# A nanobody against a DUF2769 domain-containing protein

The target is a DUF2769 domain-containing protein from the Parcubacteria group.

Target sequence: MKPIDSQENLIKCICGRCPLYTDCNRGKKEGLFCARQKSVCPLDNTKMCICGACPVYDENKLAGGYFCIKEISEQ

Starting nanobody: QLQLVESGGGLVQAGGSLRLSCTASGSYDDMGWFRQGPGKEREFVAVIYSGGGRTYYVDSVKGRFTISRDNAKNTLYLQMNSLKSEDTAVYYCAAVIITPLEVETYWGKGTRVTVSS

Backbone model:
């Protein structure tokens, strides 16, 4: 199920270190894509997703990945 | 410097199967497969995450491809079944090392898969 958009989950979130995360995302203060919504920035899906290394992903028993590109509800 | 060596590519008829291997020279966190078809950009195929061994696949290969790893051999596998001509590509192994400061991405040199009809 979709994680809660909470301060605790935002602190645990590793989206900002992901190879796909860019200055566009940073400038728009995007993050925690698995709890929020996909990015409005153009992101490079030729880069490797690290969603499965995130504590939020693991604690919520998520499946799939690339949540910054494809919303969790679409997977 | 992590080195990744792919093997197992070749020529196969449509409907056939191949198993690709990728051996890593050291430790890594997540590993996956990408592919680049003739005249196309490289695209994601599958990933296996270090935590719990969870996997994720591009929709076009779901149910046909299975990613797995053998930690004792430090080797990643891609079992490709029910192959289609659209699967023809150079397949690249990729791995990431996740540190508190950065995420380092490493790529193999690729192994060619040709699916004939």
């Amino acid at each position: 199920m979709k994680p809660i958009d909470s301060q605790e989950n935002l602190i645990k979130c590793i989206c900002g270190r992901c190879p796909l995360y860019t200055d566009c995302n940073r400038g728009k203060k995007e993050g925690l894509f698995c709890a929020r919504q996909k990015s409005v920035c153009p992101l490079d899906n030729t880069k490797m997703c690290i969603c499965g290394a995130c504590p939020v992903y693991d604690e919520n028993k998520l499946a799939g990945g690339y949540f910054c590109i494809k919303e969790i509800s679409e997977q | 410097q992590l080195q990744l060596v792919e093997s197992g590519g070749g020529l196969v008829q449509a409907g056939g199967s191949l198993r690709l291997s990728c051996t890593a020279s050291g430790s890594y966190d997540d590993m996956g497969w990408f592919r680049q078809g003739p005249g196309k950009e490289r695209e994601f195929v599958a990933v296996i995450y270090s935590g719990g061994g969870r996997t994720y696949y591009v929709d076009s290969v779901k149910g046909r491809f299975t990613i797995s790893r053998d930690n004792a051999k430090n080797t990643l596998y891609l079992q490709m079944n029910s192959l289609k001509s659209e699967d023809t590509a150079v397949y690249y192994c990729a791995a990431v090392i996740i540190t508190p400061l950065e995420v380092e991405t490493y790529w193999g040199k690729g192994t060619r898969v040709t699916v004939s009809s």

All structures and binding outcomes here are computed predictions, not measurements.

## The CDR3 loop and the binder's framework face

Round 1 puts T99W and V103Y into the binder's CDR3 loop (numbered sequentially, not by an antibody scheme), and the pair is predicted to weaken binding. In the parent sequence, Thr99 makes a backbone hydrogen bond with target Arg17, and Val103 rests against target Arg17, Pro19 and Ile50. The variant cannot be placed reliably on the target. Two aromatic rings may be too bulky here, though neither is tested alone.

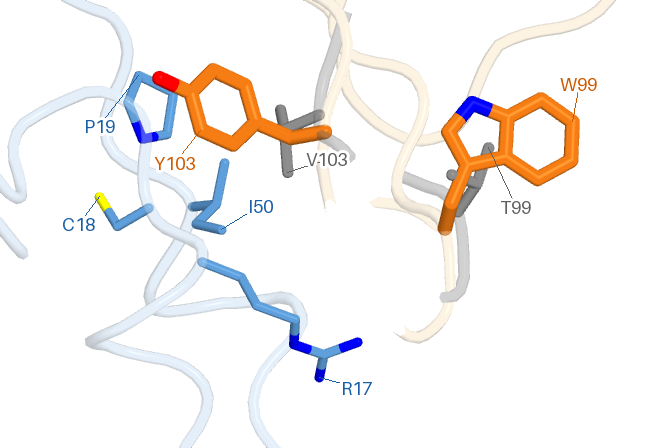
V103Y and T99W near target Arg17, Pro19 and Ile50, with old side chains in gray, new ones in orange and target residues in blue. Here and below, any dashes link polar atoms that lie close in one sampled model; the discussion ignores those that don't recur across predictions.

Round 2 combines M31Q, Y56H and A94L, and predicted binding worsens. Binder Tyr56 normally lies across target Gly64, Gly65 and Tyr66, while binder Met31 and Ala94 only graze target Met48. Glycines leave backbone exposed for a broad ring to cover, and histidine may cover it less well. Without a dependable model of the variant, the cause stays open.

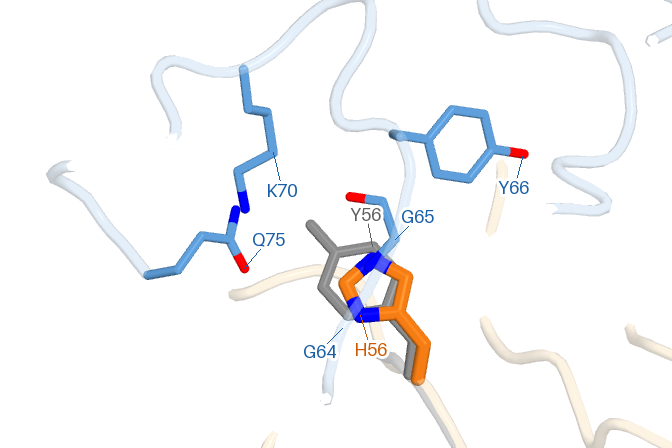
Y56H beside target Gly64, Gly65 and Tyr66.

In round 3, the Y56Q and A94T variant's predicted affinity decreases. Its binding geometry is also uncertain. Glutamine removes the ring that covers the target's glycines, and threonine adds a branched, polar group near target Met48. Either could contribute.

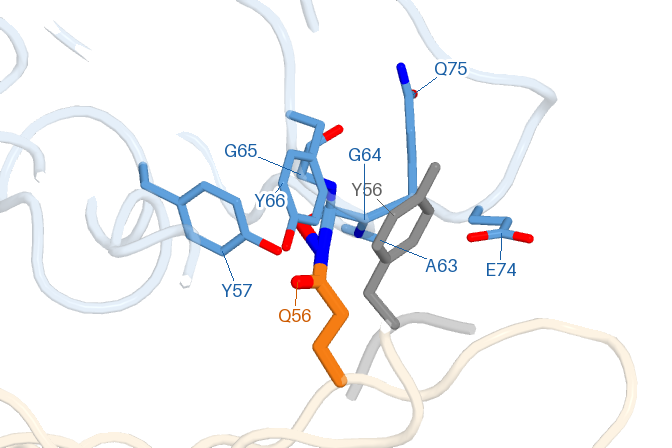
Y56Q with target Tyr57 and the stretch from Ala63 to Tyr66.

## The target's Cys49 to Gly52 segment

Round 4 introduces Y49N, A95L and T105Y, which together are expected to weaken binding. Binder Tyr49 sits against target Cys49, Ile50 and Gly52, whereas binder Ala95 and Thr105 just brush target Met48 and Pro19, respectively. Trading the well-packed ring for a small amide is a plausible cost, but no trustworthy complex emerges to confirm it.

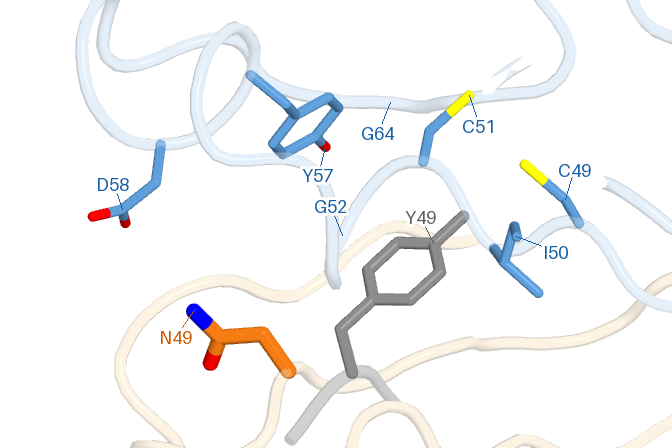
Y49N facing target Cys49, Ile50 and Gly52.

Round 5 pairs Y49W with V103T, and predicted binding improves. Binder Trp49 keeps the tyrosine's contacts, reaches target Tyr57 and hydrogen bonds to the backbone of target Cys49. Its indole offers both a wider surface and an NH donor, which seems to suit this patch.

Binder Thr103 gives up packing against target Arg17 and Ile50, but stays on Pro19 and hydrogen bonds to the Arg17 backbone. Elsewhere, binder Val47 and Arg54 gain packing against target Met48 and Asp58, respectively. Both mutations enter the parent sequence, with their separate contributions unresolved in this round.

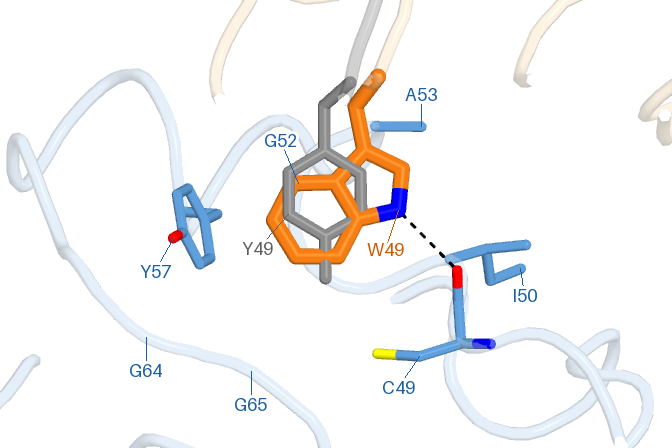
Y49W among target Cys49, Ile50, Gly52 and Tyr57.

## Target Asp58 and the glycine loop

In round 6, the R54H and Y56K variant's computed affinity falls sharply. In the parent sequence, Arg54 lies against target Tyr57 and forms a salt bridge with Asp58, while binder Tyr56 covers the glycine loop and hydrogen bonds to target Lys70. The variant has no reliable placement. Lysine lacks a flat face and could also be repelled by target Lys70.

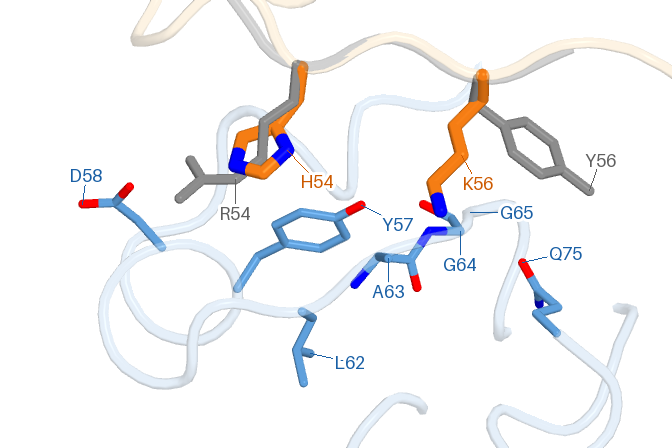
Y56K and R54H, laid onto the parent sequence's pose, near target Tyr57, Asp58, Gly64 and Gly65.

Round 7 makes V47P, R54V and Y56N, a set predicted to weaken binding greatly. It replaces the side chains that meet target Met48, Asp58 and the glycine loop, and the new contacts cannot be established. Proline may also disturb the binder's framework strand, since it has no backbone NH to donate.

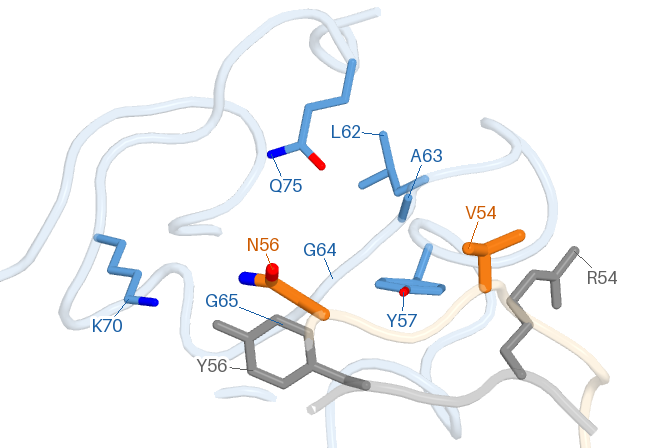
Y56N and R54V near target Tyr57, Gly64, Gly65 and Lys70.

Round 8 tries S50M with Y56R, and modelled binding is far worse. Binder Ser50 has only a glancing contact with target Ala53, so the more obvious loss is the Tyr56 ring and its hydrogen bond to target Lys70. The modelled complex is too uncertain to rule out crowding by methionine.

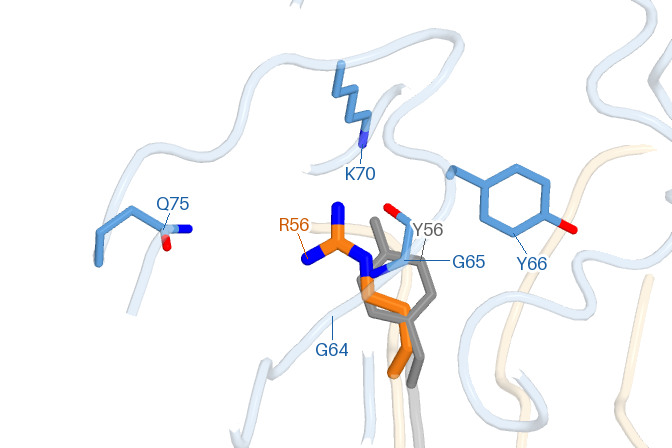
Y56R beside target Gly64, Gly65, Tyr66 and Lys70.

In round 9, the R54S variant's predicted affinity increases. Serine gives up the salt bridge and scarcely reaches target Tyr57 or Asp58, but the binder's Gly52 gains a backbone hydrogen bond to target Asp58. A short side chain may let the loop's backbone engage the acid instead, and exposed salt bridges often contribute little because water competes for both charges. R54S joins the parent sequence.

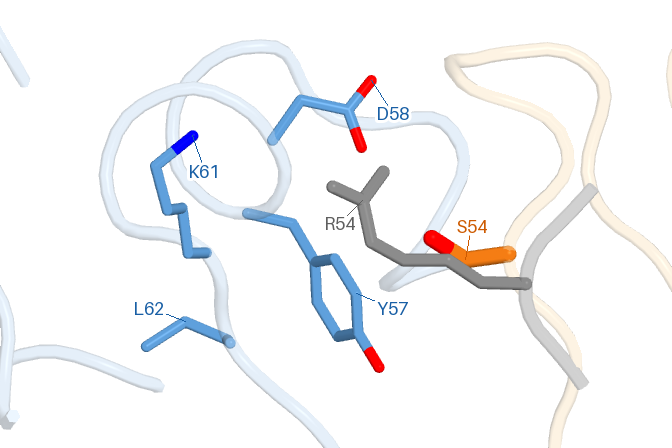
R54S next to target Tyr57, Asp58 and Lys61.

Round 10 brings Y56V and P100E, which are predicted to weaken binding substantially. Binder Val56 holds target Gly64 but loses Gly65 and Tyr66. Binder position 100 remains at the fringe of target Arg17.

Binder Trp49 trades its hydrogen bond to target Cys49 for bonds to Tyr57 and the Gly64 backbone, and binder Gly52 loses its bond to target Asp58. These shifts suggest that the Tyr56 ring helps seat its neighbors, although P100E may share responsibility.

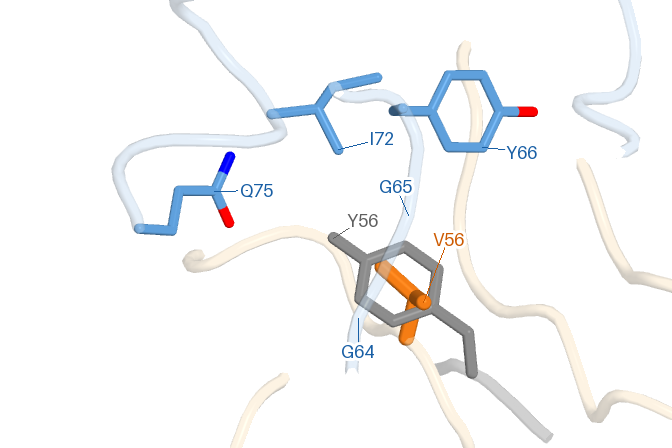
Y56V with target Gly64, Gly65 and Tyr66.

Round 11 combines S54R, V96A and E102G, and predicted binding improves. Binder Arg54 recovers its packing and its salt bridge to target Asp58, while the hydrogen bond from binder Gly52 disappears. Binder Ala96 still meets target Met48, and Gly102, like the glutamate before it, hardly contacts target Arg17. Binder Arg42 gains a hydrogen bond to the backbone of target Thr46.

Because this reverses round 9's favorable mutation, the smaller CDR3 residues may be what helps, but nothing isolates them. All three mutations carry into the parent sequence.

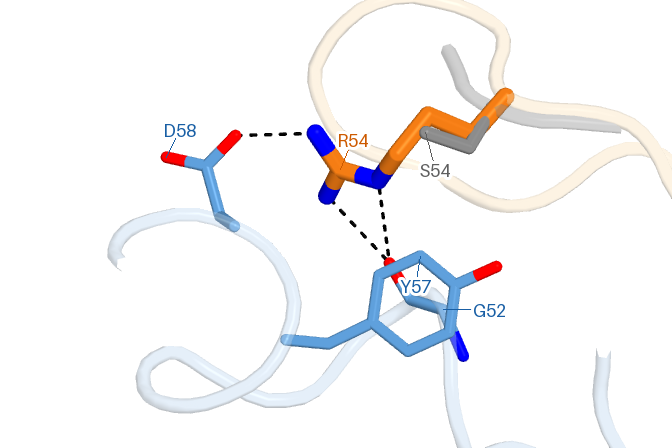
S54R near target Gly52, Tyr57 and Asp58.

In round 12, the R54V variant's predicted affinity is roughly maintained. Valine loses the salt bridge to target Asp58 and only skims Tyr57. Together with round 9, this suggests that the charge pair is dispensable. The parent sequence keeps Arg54.

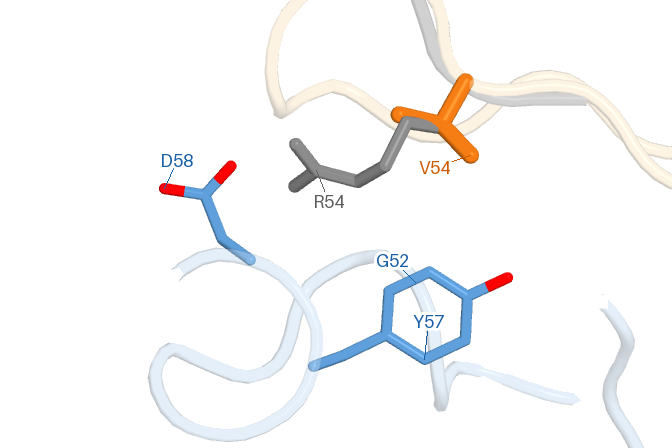
R54V near target Gly52, Tyr57 and Asp58.

## The binder's aromatic contacts at 49 and 56

Round 13 introduces W49S and R54E, which are expected to weaken binding severely. Binder Trp49 spans target Cys49 through Gly52 plus Tyr57, while serine keeps only a faint contact with Gly52 and loses the backbone hydrogen bond. Binder Glu54 puts a negative charge near target Asp58, in place of the salt bridge. Lost packing and repulsion could both contribute.

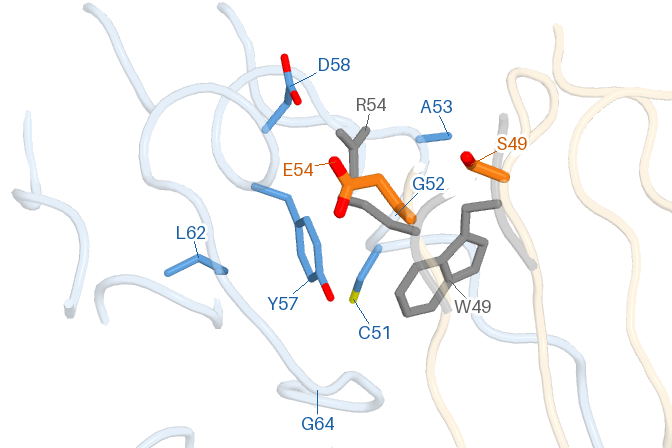
W49S and R54E facing target Cys51, Gly52, Tyr57 and Asp58.

Round 14 pairs Y56R with T105I, and computed binding worsens greatly. In the parent sequence, Tyr56 covers the target's glycine loop and hydrogen bonds to target Gln75, while binder Thr105 rests on target Pro19. The variant settles into no credible arrangement. As in round 8, arginine appears a poor substitute for the ring, though it again comes with another mutation.

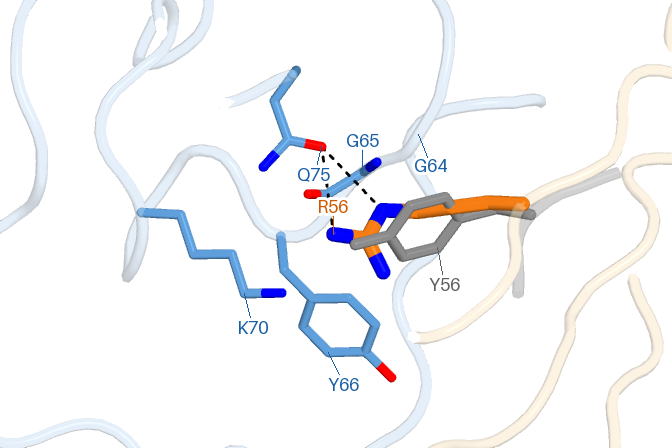
Y56R with target Gly64, Gly65, Tyr66 and Gln75.

In round 15, the W49Y variant's predicted affinity decreases. Tyrosine retains packing against target Cys49, Ile50 and Gly52, but loses Cys51, Tyr57 and the hydrogen bond to the Cys49 backbone. This single reversal isolates the benefit of tryptophan, which probably comes from its reach and its well-placed donor.

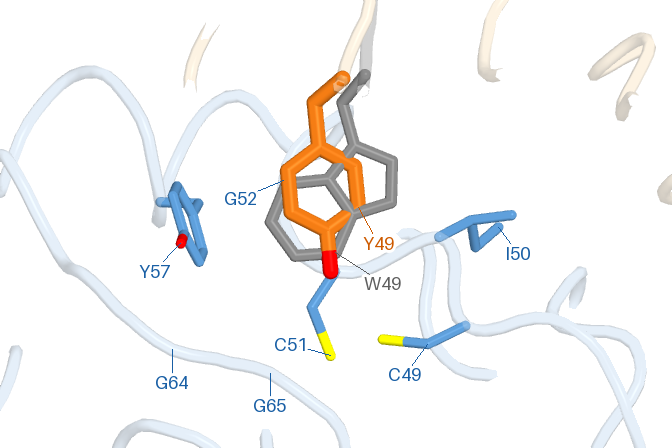
W49Y beside target Cys49 through Gly52 and Tyr57.

## Target Ile50 and Arg17

Round 16 makes I98E, which is predicted to weaken binding greatly. Binder Ile98 rests against target Ile50, whereas glutamate forms a salt bridge with target Arg17. Binder Thr105 gains packing and a hydrogen bond at target Met48, while binder Arg42 loses its bond to target Thr46. The new interactions apparently cannot repay the lost hydrophobic contact and the accompanying rearrangement.

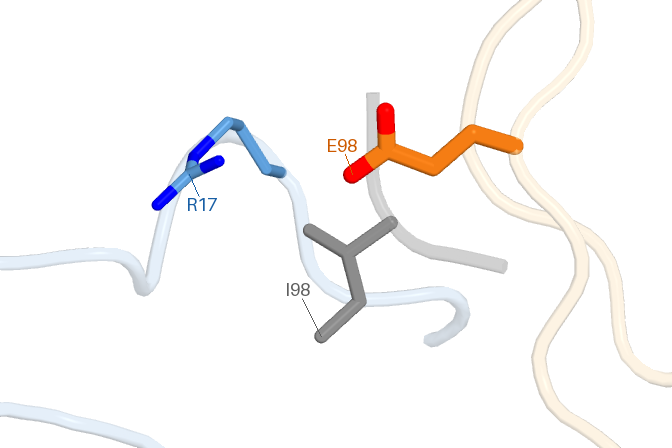
I98E and target Arg17, with the old binder laid onto the new pose.

## The whole interface

The best design comes from round 11 and differs from the start by Y49W, V96A, E102G and V103T. It is predicted to bind far better than the starting nanobody, with moderate confidence in its modelled interface.

Final nanobody: QLQLVESGGGLVQAGGSLRLSCTASGSYDDMGWFRQGPGKEREFVAVIWSGGGRTYYVDSVKGRFTISRDNAKNTLYLQMNSLKSEDTAVYYCAAAIITPLGTETYWGKGTRVTVSS

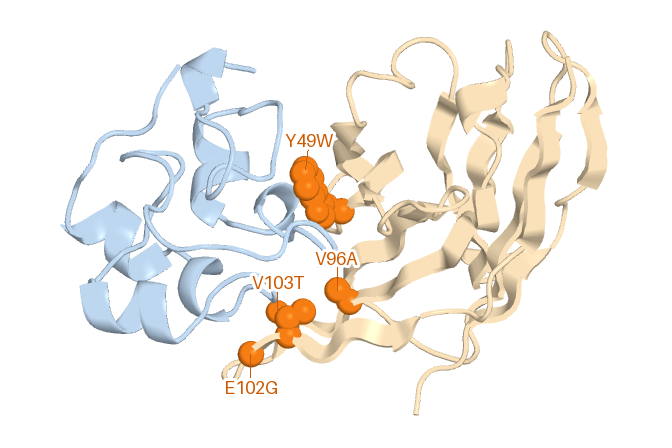
The final complex, with the target in pale blue, the binder in pale orange and side chains that differ from the start as orange spheres.

The predictions favor tryptophan at binder position 49, covering target Cys49 through Gly52 and Tyr57, and hydrophobic isoleucine at 98 against target Ile50. Single mutations support both choices. They also favor tyrosine at 56 over the target's glycine loop: every variant replacing it fares worse, though each carries other mutations too.

Around these anchors, the favored CDR3 has compact residues, Ala96, Gly102 and Thr103, whose individual value is unresolved. Binder Phe34 against target Thr46 to Met48, Phe44 against target Tyr66 and Asp59 paired with target Lys70 appear in both the starting and final models but are never varied. Binder position 54 is permissive, accepting arginine, serine or valine.

The predictions argue against shrinking the aromatic anchors or putting an acid at binder position 98, and more tentatively against an acid at 54 or bulky rings at 99 and 103. On this target, they favor close packing and hydrogen bonds to backbone over added salt bridges.